# Design review: a nanobody against uracil-DNA glycosylase

## The starting interface

The starting design was a 123-residue nanobody (VHH), modelled against a largely helical patch of an Actinomycetes uracil-DNA glycosylase. Every structure and change in binding described here was predicted, and none was measured.

Target sequence: MGSETESLLKAWPVLREEVEQPYFAELMRFVREERATHGVYPPPNQMFAAFELTPYDKVKVVILGQDPYHQPGQAMGLSFSVPRGVKAPPSLSNIGKAMVADGVGQEPLPHGDLTQWAEQGVLLLNTALSVRQDQANSHAKEWKQFTDAAISRLDERDRPVVFVLWGQSAQKTLPLIHKQRDRVVDAPHPAARGPHQSDFRSRKTFSRVNALLEQHGEVPIDWALV

Starting nanobody: QVQLQESGGGLVQAGGSLRLSCAASERPDVRWVVGWFRQAPGREREFLAQIYPKLGITYYAESVKDRTTISRDNAKNTVYLEMNNLNADDTGIYFCAARDVGISKRPGEYQYWGQGTQVTVSS

A model of the two together, with the target as the first chain:
Amino acid sequence: MGSETESLLKAWPVLREEVEQPYFAELMRFVREERATHGVYPPPNQMFAAFELTPYDKVKVVILGQDPYHQPGQAMGLSFSVPRGVKAPPSLSNIGKAMVADGVGQEPLPHGDLTQWAEQGVLLLNTALSVRQDQANSHAKEWKQFTDAAISRLDERDRPVVFVLWGQSAQKTLPLIHKQRDRVVDAPHPAARGPHQSDFRSRKTFSRVNALLEQHGEVPIDWALV
Amino acid sequence: QVQLQESGGGLVQAGGSLRLSCAASERPDVRWVVGWFRQAPGREREFLAQIYPKLGITYYAESVKDRTTISRDNAKNTVYLEMNNLNADDTGIYFCAARDVGISKRPGEYQYWGQGTQVTVSS
Repeated sequence: MGSETESLLKAWPVLREEVEQPYFAELMRFVREERATHGVYPPPNQMFAAFELTPYDKVKVVILGQDPYHQPGQAMGLSFSVPRGVKAPPSLSNIGKAMVADGVGQEPLPHGDLTQWAEQGVLLLNTALSVRQDQANSHAKEWKQFTDAAISRLDERDRPVVFVLWGQSAQKTLPLIHKQRDRVVDAPHPAARGPHQSDFRSRKTFSRVNALLEQHGEVPIDWALV
Repeated sequence: QVQLQESGGGLVQAGGSLRLSCAASERPDVRWVVGWFRQAPGREREFLAQIYPKLGITYYAESVKDRTTISRDNAKNTVYLEMNNLNADDTGIYFCAARDVGISKRPGEYQYWGQGTQVTVSS
């Protein structure tokens, strides 16, 4: 078992049976082969960062993305997040505007590093954890079983989890959400254009998440980025 | 527990650079953070930079970000601080410190400390 998988299981022991299945070994080999012949993001040490920064027992909120940013220097293993000093991509810029409209952000967005959210129990999960450079969704099929398992393990938990589902792609995970179904916060995708962009910005996603957390006796998320 | 050992301090000419090392006795947890602080005479400890060594995610104090780099070599369990364009105000004792979980700029939230290494900037 590789050191990255050991680190993952320390944070998420409920995934042990999943990573012991033959398909997971095939998935790890596939990603390794892709890295040997292509640019693949995020770097290996950040591929499981969302799980490692937000251990299973600490998850309060899930914000679901599709796959990592596919240009060099952008992806850091957290959905929508970019490192300090990297220009916010359009989706993240729009998230910043939604935060301002919701009373929890400032203009301009001070940076795009969402690690502060992860440290408070926000799982910033992409449904694919790797991507080939310049080829969006190129690893989507290979990751689906694993990330579906992670979502299902959170749904089965007695302690509440709030699921943030932005856009139709993320909302395709609804069939996996049963026990936590009353704690889904949906909106259009942050990259949506036209009326859907205004709708995304006005949905008060961040306040609605905190209202649900408080309803269940959880400490709300401090969404401010500093 | 974790033991931290700084090295690389000494006398530096103004306009010069420093490169400090912080060797750790154990492999850090992914959420484990190593930070650098300094203390000028008569002043409080000042946060300079911090890193999640496993993930390579770095953070800098605004006052030094344009001339400072924090990095690591995980094979050696070592974190480095480089700072350029030094001046007399950079004179002080430089400390590495580590925190079990998450970033912080507050010295009191760090559990493990090195002994400190003196850096003196001459004009």

Numbering is sequential along each chain and follows no antibody scheme.

CDR2 made most of the contacts. Its K54 reached the target's E4 and E52, L55 lay against the target's A49 and L53, and Y52 hydrogen-bonded to the target's E119. Farther along, I57 met the target's M76, and Y59 the target's R84, D113 and T115. CDR1 leaned on the surface through V30 and R31, while CDR3 bonded to the target's E119 through the backbone of I103. Each mutant was built on and compared with the current lead, initially this design.

## CDR1 and the tip of CDR2

V30E replaced a CDR1 valine that rested against the target's E52. The mutation was predicted to be very harmful. No reliable binding pose emerged, plausibly because the new carboxylate was repelled by the target's E52 and E4.

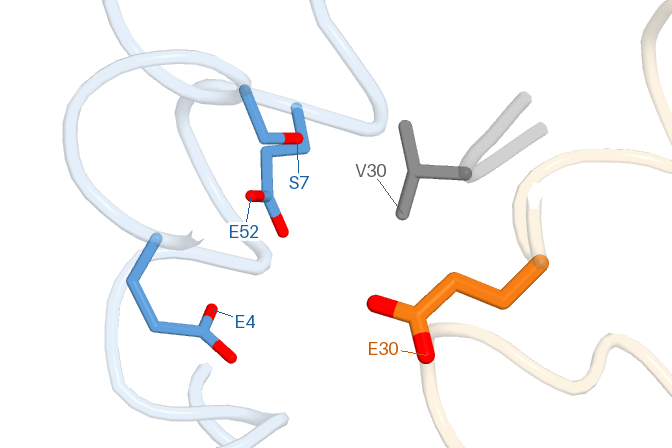
V30E is overlaid on the lead's pose near target residues E4, S7 and E52, with the old side chain gray, the new one orange and the target's residues blue. Throughout, dashed lines are the polar contacts of just the one model drawn; the discussion ignores those that don't recur across predictions.

G56T added a branched side chain to a CDR2 glycine that only grazed the target's N45. Predicted binding suffered badly, and the nanobody could not be placed with confidence. The loop may need a backbone shape that glycine adopts more easily than threonine.

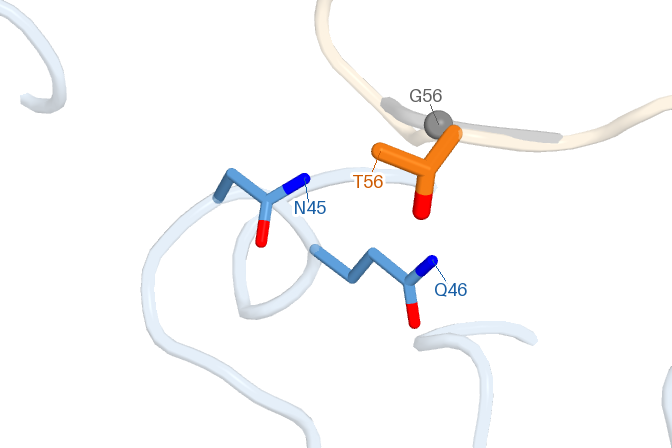
G56T is overlaid on the lead's pose beside target residues N45 and Q46.

K54I removed the lysine that formed salt bridges with the target's E4 and E52 and hydrogen bonds with its N45. This was predicted to be strongly harmful, leaving the pose uncertain. A hydrophobic side chain probably had little to offer this acidic patch.

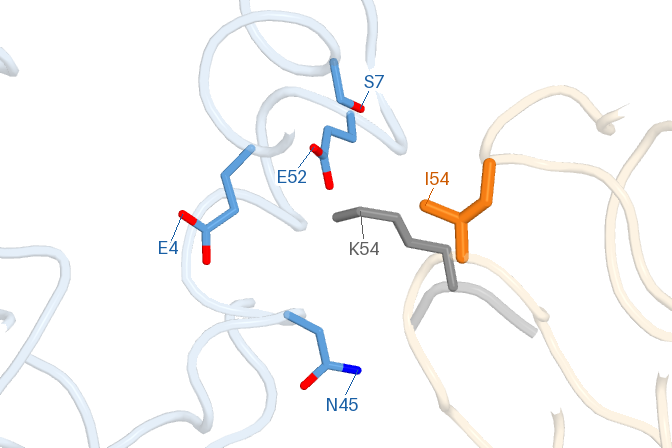
K54I is shown with target residues E4, S7, N45 and E52.

R31I changed the CDR1 arginine lying against the target's L53 and P55. The computed effect was very harmful, with no dependable pose. Those contacts alone did not explain it, since both partners are nonpolar and might have suited isoleucine.

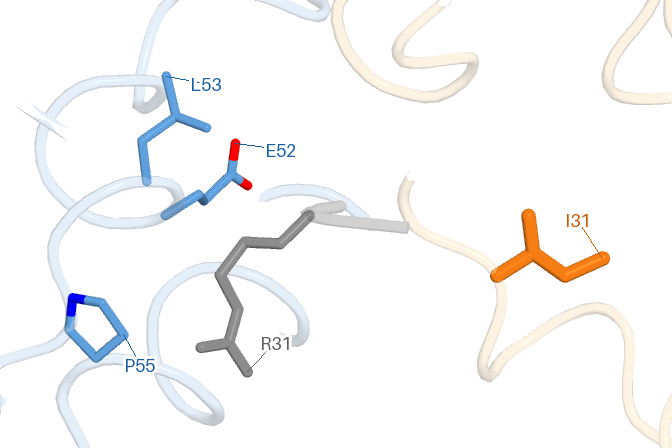
R31I is superimposed on the lead's pose near target residues E52, L53 and P55.

K54S put a small polar residue in place of the lysine bridging the target's E4 and E52. It too was predicted to be highly harmful, and no clear binding mode remained. Polarity alone apparently could not replace lysine's reach and positive charge.

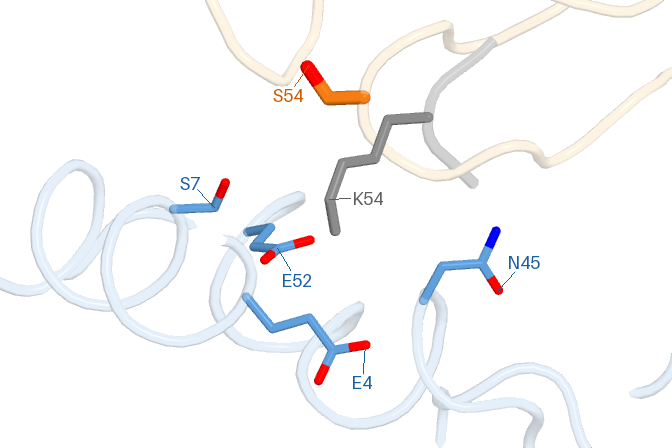
K54S appears beside target residues E4, S7, N45 and E52.

## The CDR2 tyrosines

One mutant combined Y52H with G102R. The tyrosine had pressed against the target's L53 and T115 and hydrogen-bonded to its E119, which the CDR3 glycine just brushed. The pair was predicted to be very harmful and gave no trustworthy complex. Histidine may have been too short, or arginine poorly accommodated, but the effects could not be separated.

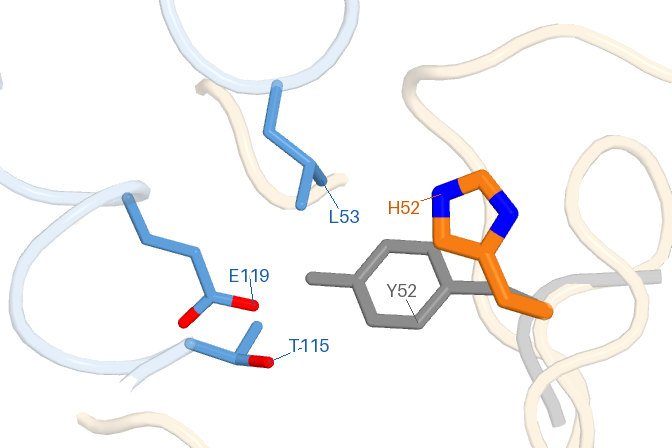
Y52H is shown with target residues L53, T115 and E119.

Y52P exchanged the same tyrosine, seated among the target's L53, T115 and E119, for proline. The prediction was of severe harm, with the pose unresolved. Proline lacks both the aromatic ring and the hydroxyl, and it may also have distorted the loop.

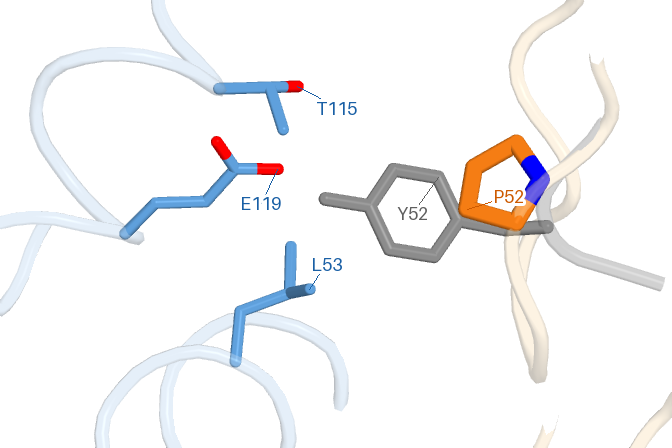
Y52P is overlaid on the lead's pose with target residues L53, T115 and E119.

V30T and Y59N together altered the valine on the target's E52 and the tyrosine that touched its R84 and hydrogen-bonded to its D113 and T115. They were predicted to be strongly harmful, and the nanobody's placement became unreliable. Asparagine probably could not span the tyrosine's contacts, though a more polar position 30 may have contributed.

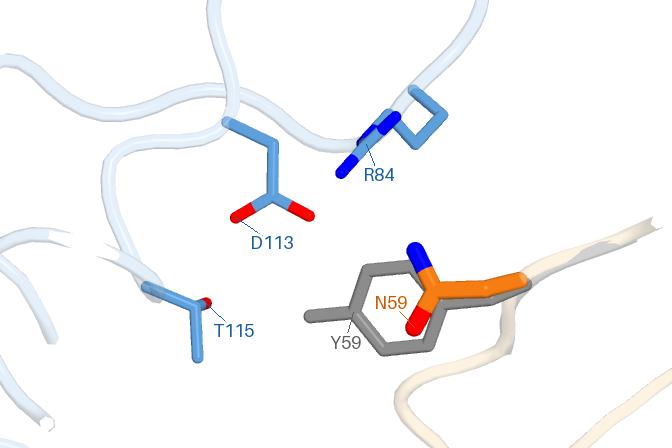
Y59N is superimposed on the lead's pose near target residues R84, D113 and T115.

## Around the target's N-terminal helix and E52

D29E lengthened a CDR1 aspartate that had no consistent contact with the target. Conservative as it was, the mutation was predicted to be very harmful. No convincing pose emerged, and the contacts offered no explanation.

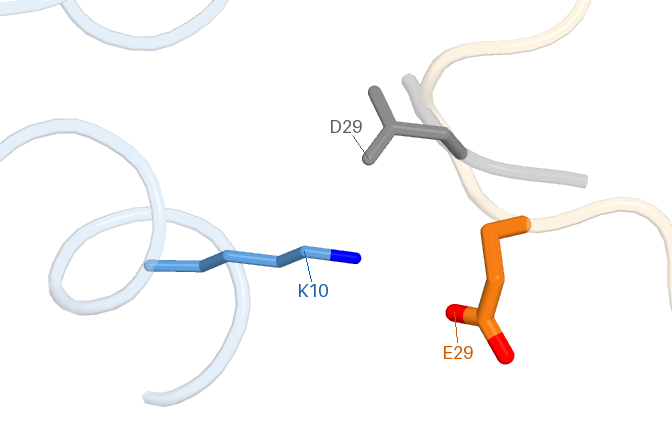
D29E is overlaid on the lead's pose beside the target's K10.

K54L with L55K swapped two CDR2 neighbours. The lysine had paired with the target's E4 and E52, while the leucine covered the target's A49 and L53 and bonded through its backbone to the target's N45 and Q46. The swap was predicted to be highly harmful, with no settled pose. It likely mismatched both sites, putting a hydrocarbon beside acids and a charge on a nonpolar surface.

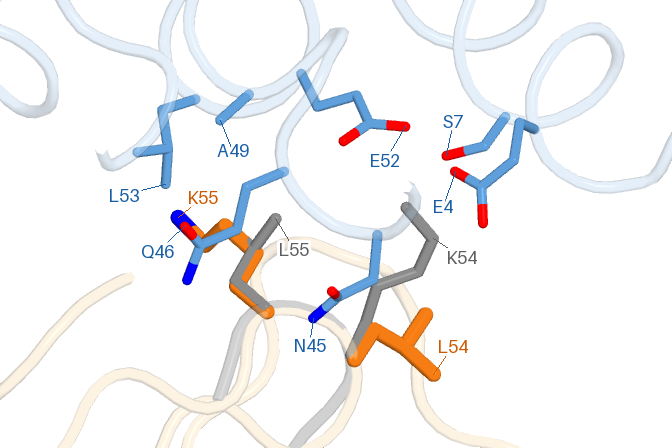
K54L and L55K are overlaid on the lead's pose among target residues including E4, N45, A49, E52 and L53.

R31N with K54R shortened the arginine on the target's L53 and P55 and changed the lysine between its E4 and E52 to arginine. This mutant was predicted to be very helpful and replaced the starting design as the current lead.

R54 kept the salt bridge to the target's E52 and the hydrogen bonds to its N45. It gave up the target's E4 but lay against and hydrogen-bonded to its S7, while N31 only skimmed the target's S7 and E52. Elsewhere, the nanobody's R99 gained a salt bridge to the target's E119, Y52 settled against that glutamate, and V101 met the target's L53. The nanobody's V30 contact and Y59 hydrogen bonds were lost. Arginine plausibly suited position 54 by keeping the charge while offering more hydrogen-bond donors, but neither mutation was tried alone, so the credit belonged to the pair.

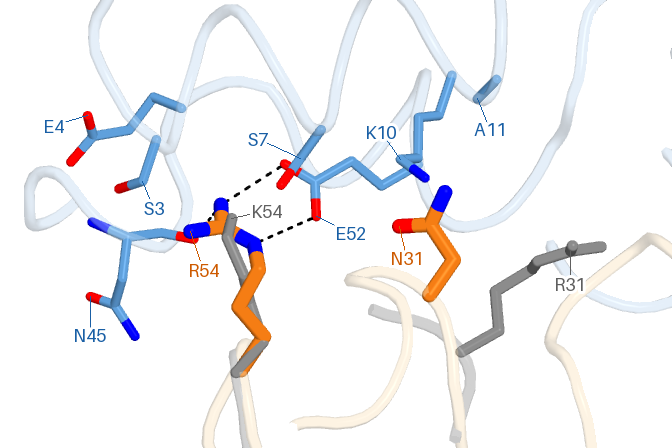
K54R and R31N are shown with target residues including E4, S7, N45 and E52.

## CDR2 along the target's N45 and M76

G56R, made on the lead carrying N31 and R54, replaced a glycine that now had no steady partner on the target. It was predicted to be very harmful. The arginine made only glancing contact with the target's N45. As with threonine, the likely cost lay in disturbing the turn of the loop.

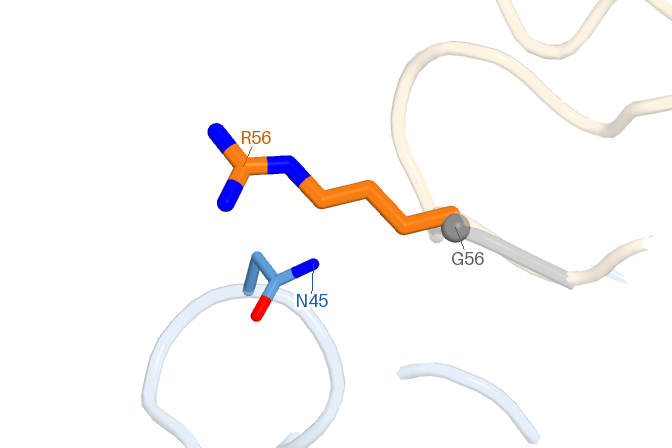
G56R appears beside the target's N45.

I57K introduced a lysine where the nanobody's isoleucine had rested on the target's M76. The modelled effect was strongly harmful, and the pose became uncertain. A charged group was probably a poor substitute for a hydrophobic one against methionine.

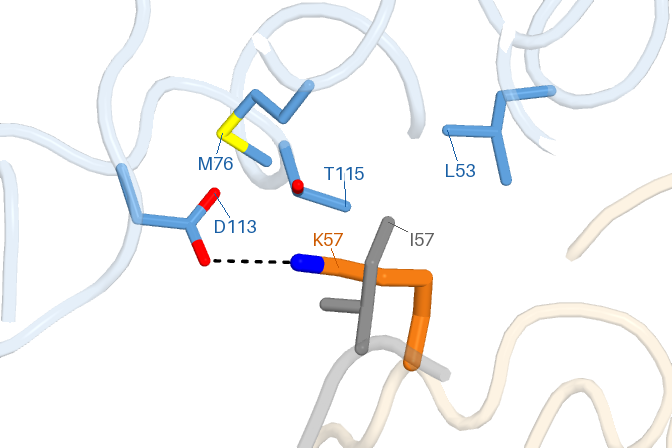
I57K is shown with target residues L53, M76, D113 and T115.

## CDR3 and the surface around the target's L53

R54T with V101L changed the arginine engaging the target's S7, N45 and E52 and enlarged the CDR3 valine on its L53. Together they were predicted to be very harmful, yielding no reliable complex. Loss of the long cation would fit the earlier results at position 54, although the leucine could have shared the blame.

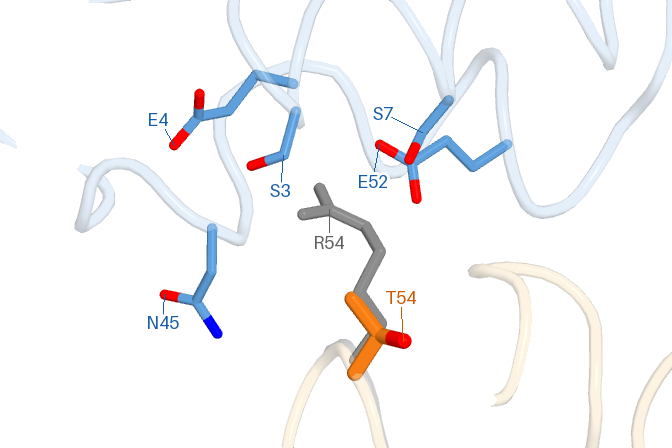
R54T is overlaid on the lead's pose near target residues S3, E4, S7, N45 and E52.

G102W placed a tryptophan at the CDR3 glycine, which lightly touched the target's K58. The mutation was predicted to be helpful and joined the current lead. W102 lay against the target's K10, A11 and P55, hydrogen-bonded to the backbone of the target's E52, and used its own backbone to bond to the target's K58. The nanobody's D29 and V30 gained contact with the target's K10 and E52 respectively, and V101 moved from the target's L53 to its E119. The indole probably covered surface that glycine had left bare, with its ring NH supplying a polar anchor.

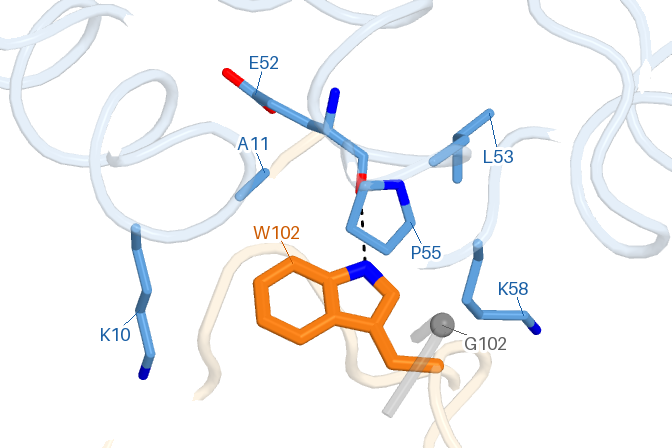
G102W is shown among target residues K10, A11, E52, L53, P55 and K58.

## The target's M76, T115 and E119

I57Y, made on the lead that now included W102, replaced the isoleucine touching the target's M76 and T115. Predictions rated it helpful, and it was carried forward. Y57 kept those contacts, reached the target's Q46 and hydrogen-bonded to the backbone of the target's M76. The nanobody's Y52 no longer pressed on the target's E119, and W102 lost its bond to the target's K58. Unlike lysine, tyrosine seemed to extend the nonpolar contact while adding an uncharged hydrogen-bonding tip.

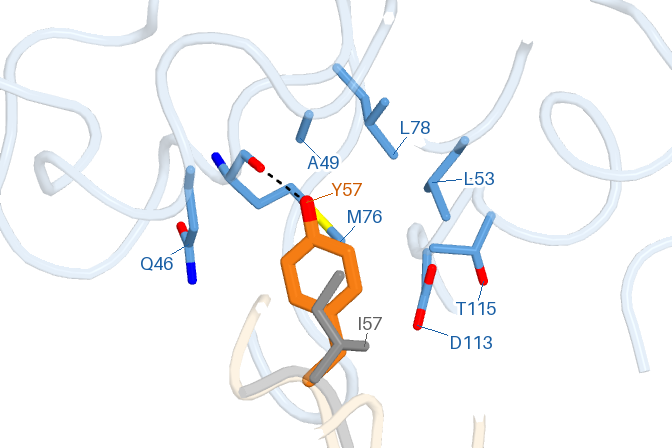
I57Y appears with target residues including Q46, M76, L78 and T115.

Y52R substituted arginine for the tyrosine that sat on the target's L53 and T115 and hydrogen-bonded to its E119. It was predicted to be harmful, so the current lead stood. R52 lay against the target's E119 and formed a salt bridge with it, but no longer touched the target's L53 or T115. The charge pair apparently did not repay the loss of the ring's packing.

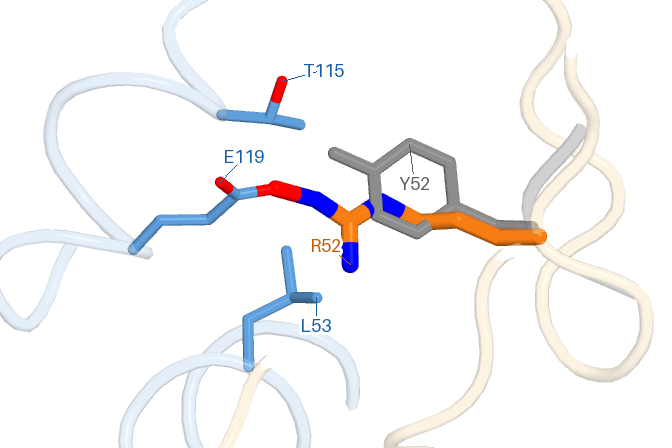
Y52R is shown with target residues L53, T115 and E119.

## The whole interface

The best design carried R31N, K54R, I57Y and G102W. It was predicted to bind far better than the starting nanobody, with a confidently modelled interface.

Final nanobody: QVQLQESGGGLVQAGGSLRLSCAASERPDVNWVVGWFRQAPGREREFLAQIYPRLGYTYYAESVKDRTTISRDNAKNTVYLEMNNLNADDTGIYFCAARDVWISKRPGEYQYWGQGTQVTVSS

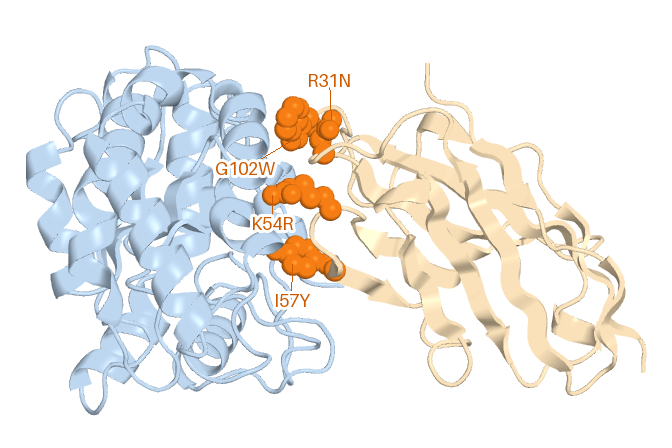
The final complex is shown with the target pale blue, the nanobody pale orange and the side chains that differ from the start as orange spheres.

The predictions favored a binder centred on CDR2. Position 54 needed a long, positive side chain facing the target's E52, and the best design had arginine there together with asparagine at 31. Leucine at 55 covered the target's A49 and L53 while its backbone bonded to the target's N45 and Q46, and glycine was preferred at 56. Tyrosine suited both 52 and 57, each combining ring packing with a hydrogen bond.

Around that core, the predictions favored tryptophan at 102 against the target's K10, A11 and P55. The final model also had salt bridges from D29 to the target's K10 and from R99 to the target's E119, with V30 on the target's S7 and E52, Y59 on its R84 and V101 on its E119.

The predictions argued against an uncharged residue at binder position 54, added bulk at 56, glutamate at 29 or 30, isoleucine at 31, and lysine at 57 or probably at 55. They also disfavored giving up the tyrosine at 52, even for a salt bridge. The single mutations they rewarded both added an aromatic surface and a hydrogen bond to the target's backbone.